The target is the bacterial plasmid pRiA4b Orf3-like domain-containing protein.

Target sequence: MSKSSIYQLKISWNKKIHRIIAIKGNSSLYKLAEFIIHAYNFDFDHAFGFYNNIKKRYDSTEKYELFADDGYECSPGAKGVSKTYLCDVFEKEKKMLFMFDYGDGWEFIVECIDVLEPTPKIKYPHILEKEGRAPKQYR

Starting minibinder sequence: MMTEEEYVLVEIYLSLARKVRKKYKDPEEREKKLEEVIEAMKEVFGIDEKLVEIMEKTYYEIFERRER

A model of the two together, with the target as the first chain:
């Protein structure tokens, strides 16, 4: 699918709580992370990564970490997030684990549920659906 | 290669930096206080220069990139 396509992503905290967003395929994983956190009403104030092994993050063969953005190999095989784009990572039905804040361990499942043509006059990214009350980031 | 402990140390720095940013609004005072936090962490945890570089770059990516 192209860089101009719209990716519909379902971001699940658990089985009862999710957000569905629409975002352009030429968006970086950094922009995706920022928008996920916005959709959950968190402050974007911690490091993060995306991992293809949802059950065992460290067994992932495909990983993208903020720490890798400047070309330093901080985790074996990790790629950065600022120059990695959604269209090169996601396709319909693909899931990734989004880890936010390695101290508190916020983990979300990011699923690409559809890839569509953009709608004229619609601004992206935006939230399509909110299900359930978001957890609180801080007490 | 970063260990799990090092991931957590960077997150500790970011948490302290968030508090510094809320308390100190002047850019020069903020920068000085952030330097003091890094020096304290080097003394307490024995952090090497490589991890300090990661901490500083991560701080920029999270807090400064959006404020440009």
């Amino acid at each position: 699918m192209s860089k101009s396509s719209i990716y519909q992503l379902k971001i699940s905290w658990n089985k009862k709580i999710h957000r569905i967003i629409a975002i352009k395929g030429n968006s970086s994983l950094y922009k995706l992370a920022e928008f996920i956190i916005h959709a959950y009403n968190f402050d974007f104030d911690h490091a993060f990564g995306f991992y293809n092994n949802i059950k065992k993050r460290y067994d992932s063969t495909e990983k993208y970490e903020l720490f890798a953005d400047d070309g330093y190999e901080c985790s074996p095989g990790a790629k950065g997030v600022s120059k990695t784009y959604l269209c090169d990572v996601f396709e319909k039905e693909k899931k990734m684990l989004f880890m936010f804040d390695y101290g508190d361990g916020w983990e979300f499942i990011v699923e690409c549920i559809d890839v569509l043509e953009p709608t004229p006059k619609i601004k992206y990214p935006h939230i399509l659906e909110k299900e359930g009350r978001a957890p609180k980031q801080y007490r | 290669m970063m260990t799990e402990e090092e991931y957590v140390l960077v997150e500790i720095y970011l948490s302290l930096a968030r508090k510094v940013r809320k308390k100190y609004k002047d850019p020069e005072e903020r920068e000085k206080k952030l330097e003091e936090v890094i020096e304290a962490m080097k003394e307490v945890f024995g952090i090497d220069e490589k991890l300090v570089e990661i901490m500083e770059k991560t701080y920029y990516e999270i807090f400064e990139r959006r404020e440009r």

Every structure and every effect on binding described here was computed, not measured.

The first mutant, V10T/I62K, ranked far lower than the starting design. Binder Val10 had rested on target Phe67, and binder Ile62 against target Asp45, His46 and Leu66. The mutant could not be placed reliably on the target. Both replacements put polar groups where hydrocarbon had packed, a plausible cause, though their effects could not be separated.

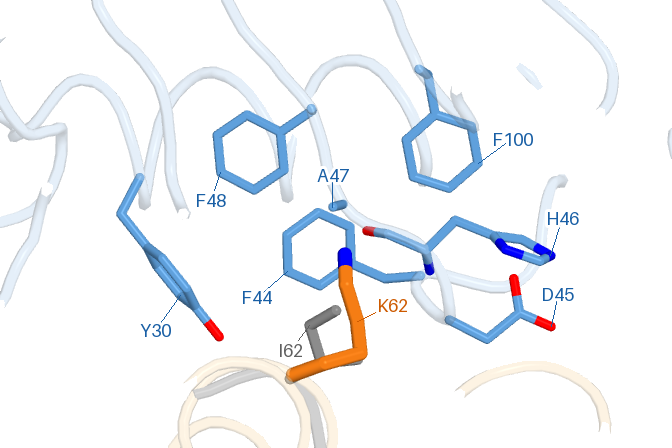
I62K laid onto the earlier pose, with the old side chain gray, the new one orange and target residues, including Asp45 and His46, blue. In every panel, a dashed line is a polar contact in that particular model; the text counts only contacts that most of the models share.

With E11D/K50E/K57P, predicted affinity decreased. Binder Asp11 kept the glutamate's hydrogen bonds to target His46 and the backbone of Ala47 and Tyr102, and position 50 made no steady contact either way. Binder Pro57 lost the lysine's hydrogen bond and packing with target Tyr72. Since proline also disrupts helices, this replacement in helix 3 was the likeliest culprit.

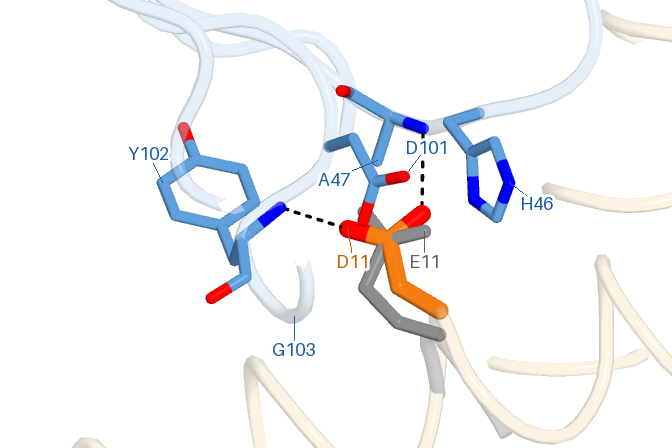
E11D beside target His46, Ala47, Asp101 and Tyr102.

E4D/K57Y/R66L brought a predicted loss. Binder Asp4 preserved the hydrogen bond to target Tyr58, and loop position 66 stayed out of contact. Binder Tyr57 lay against target Asp69 and Asp70 instead of bonding to Tyr72. Removing a positive charge near this acidic loop may have been the cost.

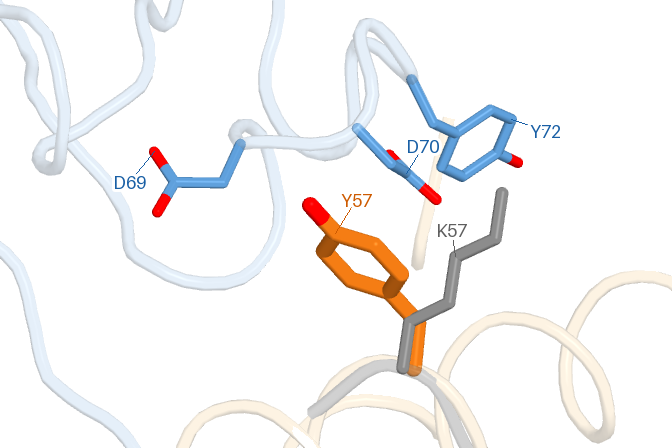
K57Y with target Asp69, Asp70 and Tyr72.

Computed binding went down sharply for E4Y/E11N/K57H. The original binder residues had hydrogen-bonded to target Tyr58, His46 and Tyr72, respectively, so widely spaced attachment points changed at once. No dependable model of the complex emerged to show which mattered most.

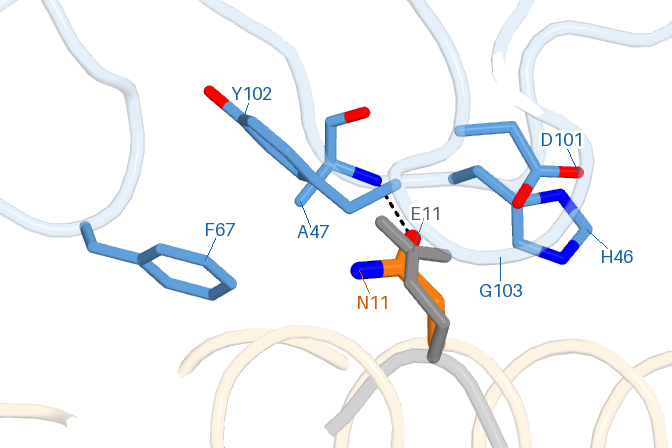
E11N among target His46, Ala47, Asp101 and Tyr102.

V10I/E11R was far less likely to bind, by the model, and its placement was uncertain. Isoleucine only modestly enlarged the binder side chain facing target Phe67. Arginine was the more drastic replacement: binder Glu11 could accept hydrogen bonds from the target backbone at Ala47 and Tyr102, a role that a long, positively charged donor probably could not fill.

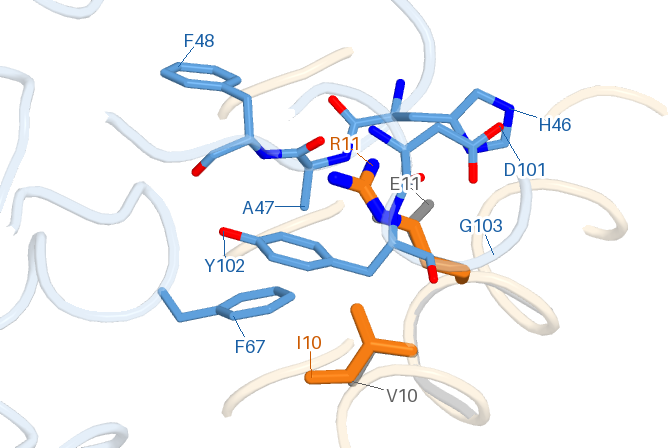
E11R and V10I laid onto the earlier pose, near target His46, Phe67 and Tyr102.

E4K/Y7L left predicted affinity about unchanged, so the starting design remained the incumbent. Binder Lys4 let go of target Tyr58. Binder Leu7 lost the tyrosine's hydrogen bond to target Glu65 but still packed against Phe67 and Tyr102, and now Cys74. A new salt bridge between binder Lys22 and target Asp43 may have helped offset the losses.

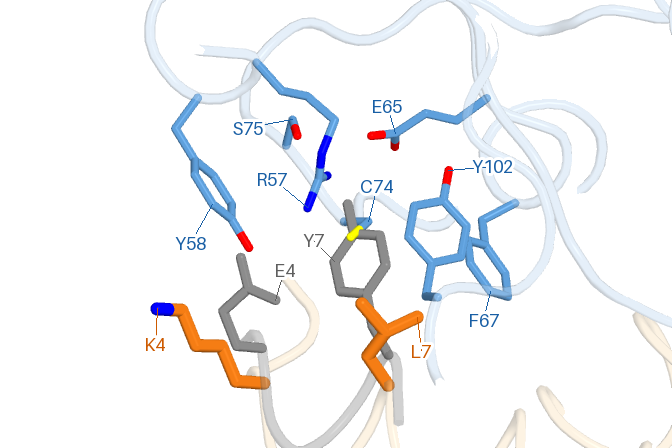
Y7L and E4K with target Tyr58, Glu65, Phe67 and Tyr102.

Y7R/K57R produced a large predicted gain and became the incumbent. In helix 1, binder Arg7 kept the packing against target Phe67 and Tyr102, turned the hydrogen bond with Glu65 into a salt bridge, and bonded to the backbone of Cys74. Arginine plausibly suited this site because it can lie along aromatic rings while presenting its charge to an acid. Binder Arg57 only grazed the target, while binder Met1 and Met2 picked up contacts with target Tyr72. The contacts pointed to position 7, although neither replacement was tested alone.

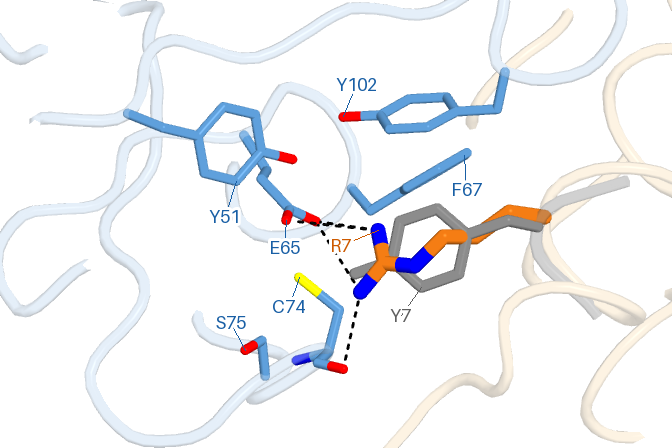
Y7R among target Glu65, Phe67, Cys74 and Tyr102.

M1K/R7Y/I62A ranked far below the new incumbent and gave no trustworthy pose. It removed binder Arg7, the partner of target Glu65, and replaced binder Met1, which had lain along target Ser75 and Pro76. Alanine at position 62 was also probably too small to fill the space beside target Phe44, Asp45, His46 and Leu66.

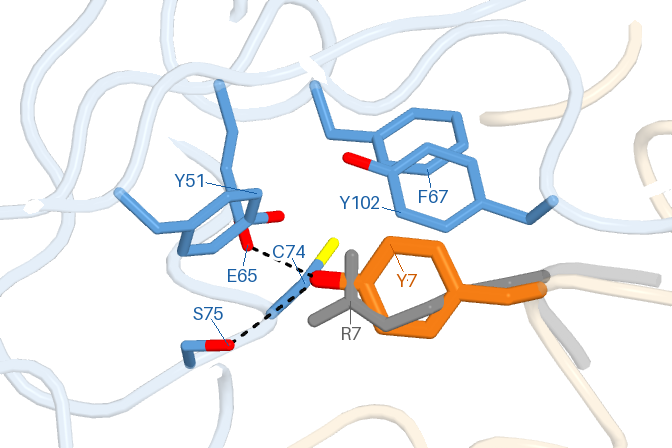
R7Y beside target Glu65, Phe67 and Tyr102.

For E11T/L14I/K50I, predicted affinity decreased steeply. Binder Glu11 and Leu14 had both touched target His46, and binder Lys50 had leaned on target Tyr72. The new contacts could not be modelled with confidence. Threonine may have been too short to reach the glutamate's partners, and adding beta-branched residues may have strained helix 1.

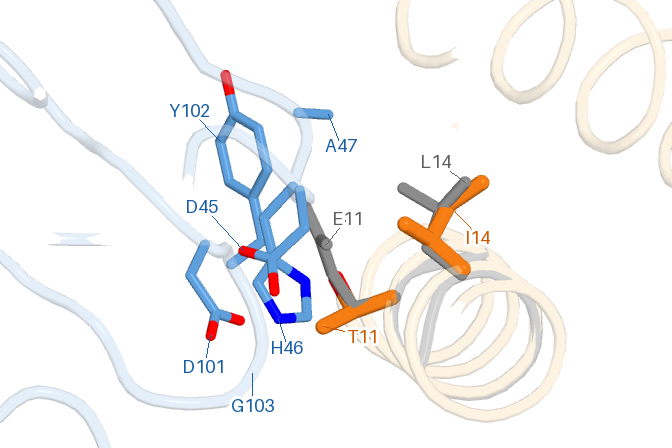
E11T and L14I laid onto the earlier pose, by target Asp45, His46 and Tyr102.

Computed binding went down with R7K/E28K. Position 28, in helix 2, had no steady target contact. Binder Lys7 retained the salt bridge to target Glu65 and the aromatic packing, but bonded to target Ser75 instead of the Cys74 backbone and sat near the target's positively charged Arg57. Binder Met1 also lost backbone hydrogen bonds. Charge alone apparently did not reproduce what arginine offered.

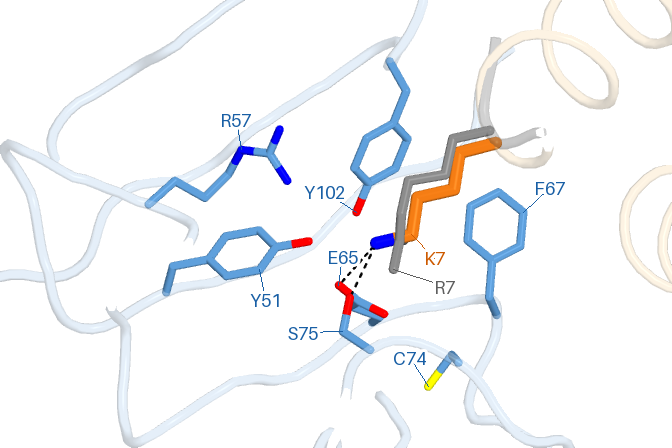
R7K with target Arg57, Glu65, Cys74 and Ser75.

E4P/E11I/E67R gave a large predicted loss, with no reliable bound arrangement. In the incumbent, binder Glu4 and Glu67 had formed salt bridges with target Arg57 and Lys31, which neither proline nor arginine could make. Isoleucine at position 11 likewise had no side-chain group to hydrogen-bond with target His46. Any of these could have contributed.

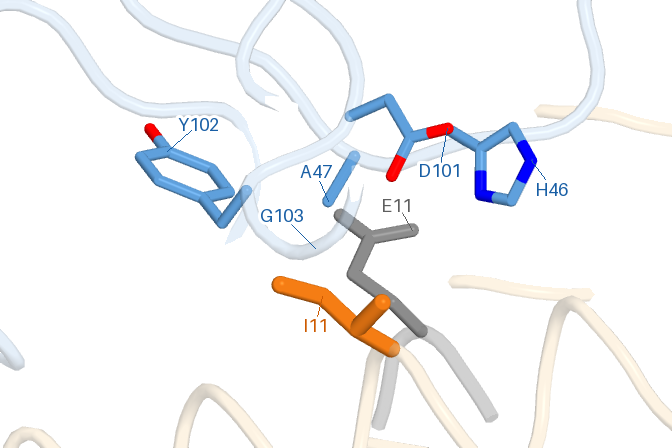
E11I near target His46, Ala47 and Tyr102.

E11D/R57N ranked about level with the incumbent and was not kept. Binder Asp11 again held the hydrogen bonds to target His46, Ala47 and Tyr102. It no longer reached target Gly103, but binder Val8 took up that contact, and binder Asn57 bonded to target Asp70. Aspartate thus seemed acceptable at position 11, adding to the suspicion that proline had caused the loss in E11D/K50E/K57P.

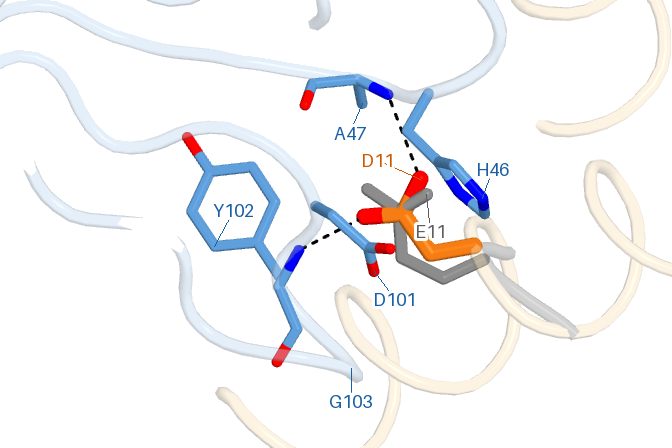
E11D with target His46, Ala47, Tyr102 and Gly103.

By the model, R7L/E61Y was much less likely to bind, and its position on the target was unresolved. Leucine could not reproduce the salt bridge from binder Arg7 to target Glu65, so it may have surrendered the earlier gain. Binder Glu61 had nestled against target Leu66 and Asp69, where a bulky tyrosine ring may have fitted poorly.

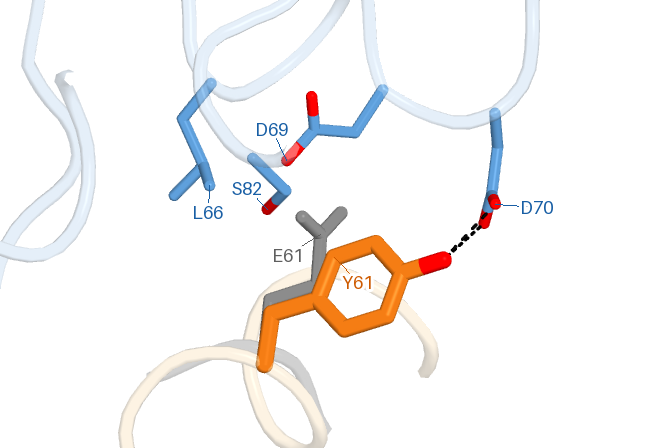
E61Y near target Leu66, Asp69, Asp70 and Ser82.

R7K/K50I/I54W sent computed binding far down. Binder Lys7 again sat near target Arg57 and lacked the bond to the Cys74 backbone. Binder Trp54 touched target Phe67 and Tyr72 as isoleucine had, but binder positions 1, 2 and 50 all lost contact with Tyr72. Loosening around that target loop may have compounded the cost of lysine.

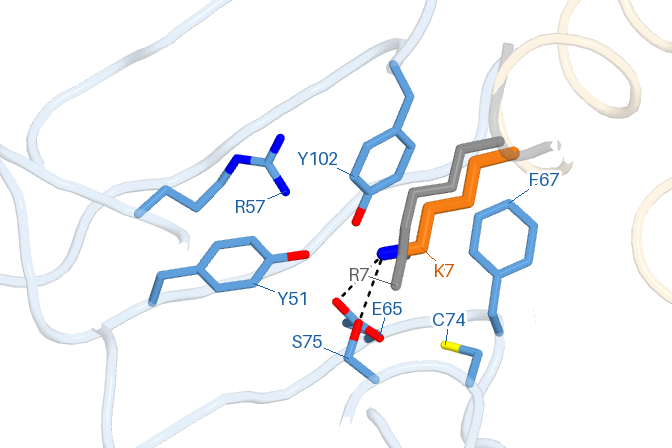
R7K among target Arg57, Glu65, Phe67 and Ser75.

V8I/E11Q/E61Q made little difference to predicted affinity, and the incumbent stayed. Binder Ile8, like valine, only brushed target Tyr102 and Gly103. Binder Gln11 kept hydrogen bonds to target His46 and Ala47, losing the one to Tyr102 along with the repulsion from Asp101. Binder Gln61 removed a negative charge near target Asp69 and Asp70. Reduced repulsion may have balanced the lost bonding.

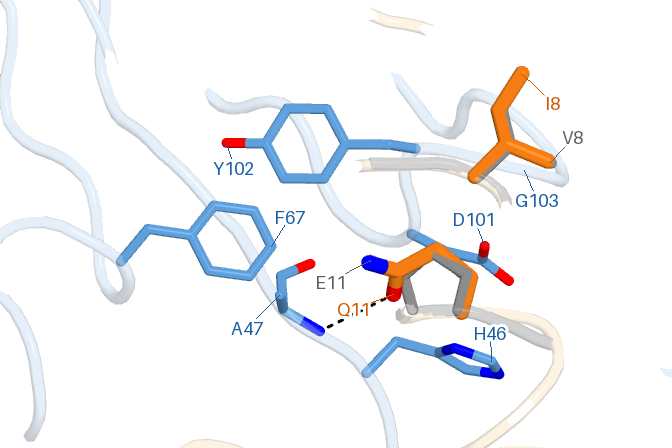
E11Q and V8I beside target His46, Asp101, Tyr102 and Gly103.

A large predicted loss followed M2S/E11A. Binder Met2 had packed against target Phe67, Tyr72 and Cys74 and paired with the Cys74 backbone, whereas serine made no lasting contact. Binder Ala11 lost the glutamate's hydrogen bonds and scarcely reached the target. New bonds from binder Thr3 to target Cys74 and binder Ser15 to target His46 evidently did not compensate.

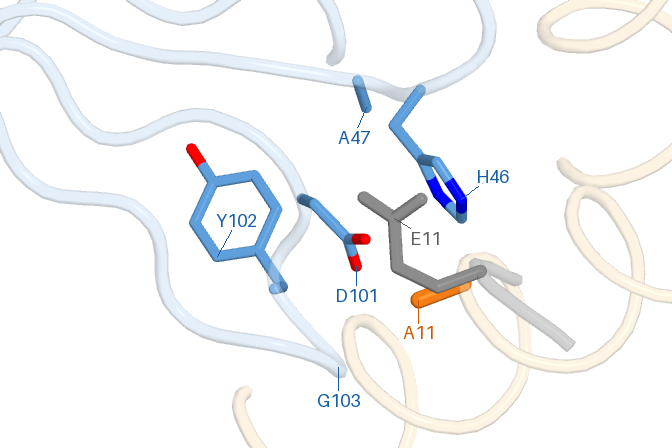
E11A facing target His46, Asp101, Tyr102 and Gly103.

With V52A/E61Q/R65K, predicted affinity increased, and this mutant became the incumbent. Position 52 made no steady contact before or after. Where binder Glu61 had sat near the like charges of target Asp69 and Asp70, glutamine hydrogen-bonded to Asp69 and the Leu66 backbone. In the binder's tail, Lys65 traded the arginine's bond to target Ser82 for packing against Tyr30 and a salt bridge with Glu34. Because E61Q had also appeared in a mutant with no net gain, it could not take sole credit.

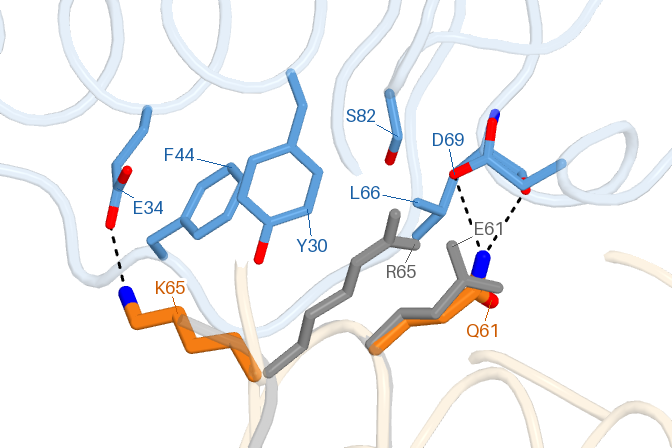
E61Q and R65K with target Tyr30, Glu34, Leu66 and Asp69.

M2F/Q61V ranked far lower than that incumbent. Binder Phe2 still touched target Phe67 and Cys74 but lost Tyr72 and the backbone pairing with Cys74, and binder Arg7 lost its own bond to that backbone. A rigid ring may have fitted this loop less well than flexible methionine. Binder Val61 kept only the backbone bond to target Tyr30, giving up Leu66 and Asp69.

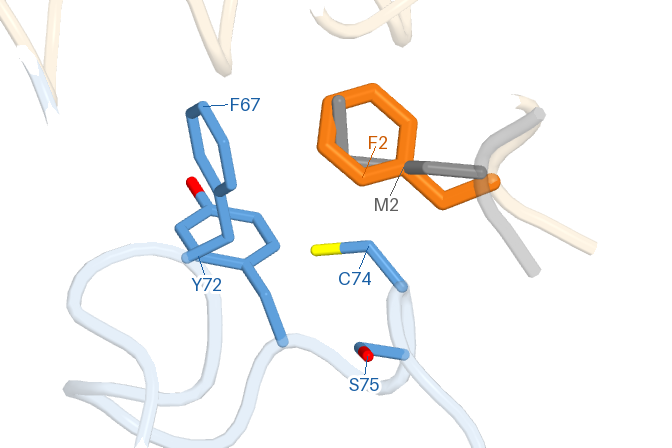
M2F against target Phe67, Tyr72, Cys74 and Ser75.

The best design overall carried Y7R/V52A/K57R/E61Q/R65K. It ranked far higher than the start, and its interface was predicted with confidence.

Final sequence: MMTEEERVLVEIYLSLARKVRKKYKDPEEREKKLEEVIEAMKEVFGIDEKLAEIMERTYYQIFEKRER

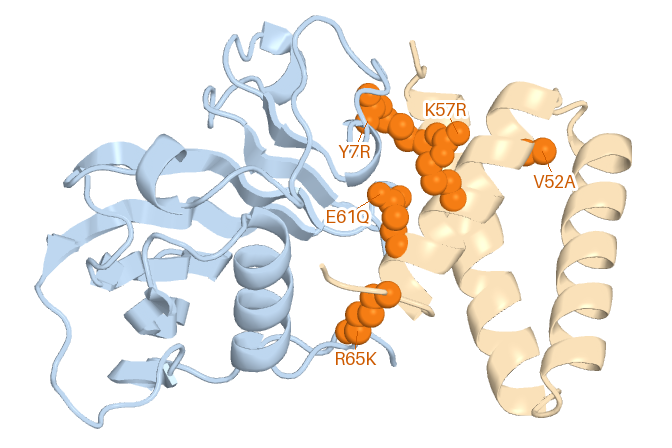
The final complex, with the target pale blue, the binder pale orange and side chains that differ from the start as orange spheres.

Against this target, the predictions favored a binder whose helices 1 and 3 combined nonpolar packing with well-placed polar groups. At binder position 7 they preferred arginine, which joined target Glu65, Phe67, Tyr102 and the Cys74 backbone. At position 11 they favored a hydrogen-bond acceptor reaching target His46 and the nearby backbone: glutamate served, and aspartate and glutamine appeared tolerable. Binder Gln61 and Lys65 together suited the target acids Asp69 and Glu34. The best design also kept binder Met2, Val10, Ile54 and Thr58 around target Phe67, and binder Leu14 and Ile62 against target His46.

The predictions disfavored mutants with nonpolar residues, threonine, asparagine or arginine at binder position 11, lysine at 7, serine or phenylalanine at 2, valine or tyrosine at 61, lysine or alanine at 62, or proline in an interface helix. Each of these came with other replacements, so the individual cautions remain inferences.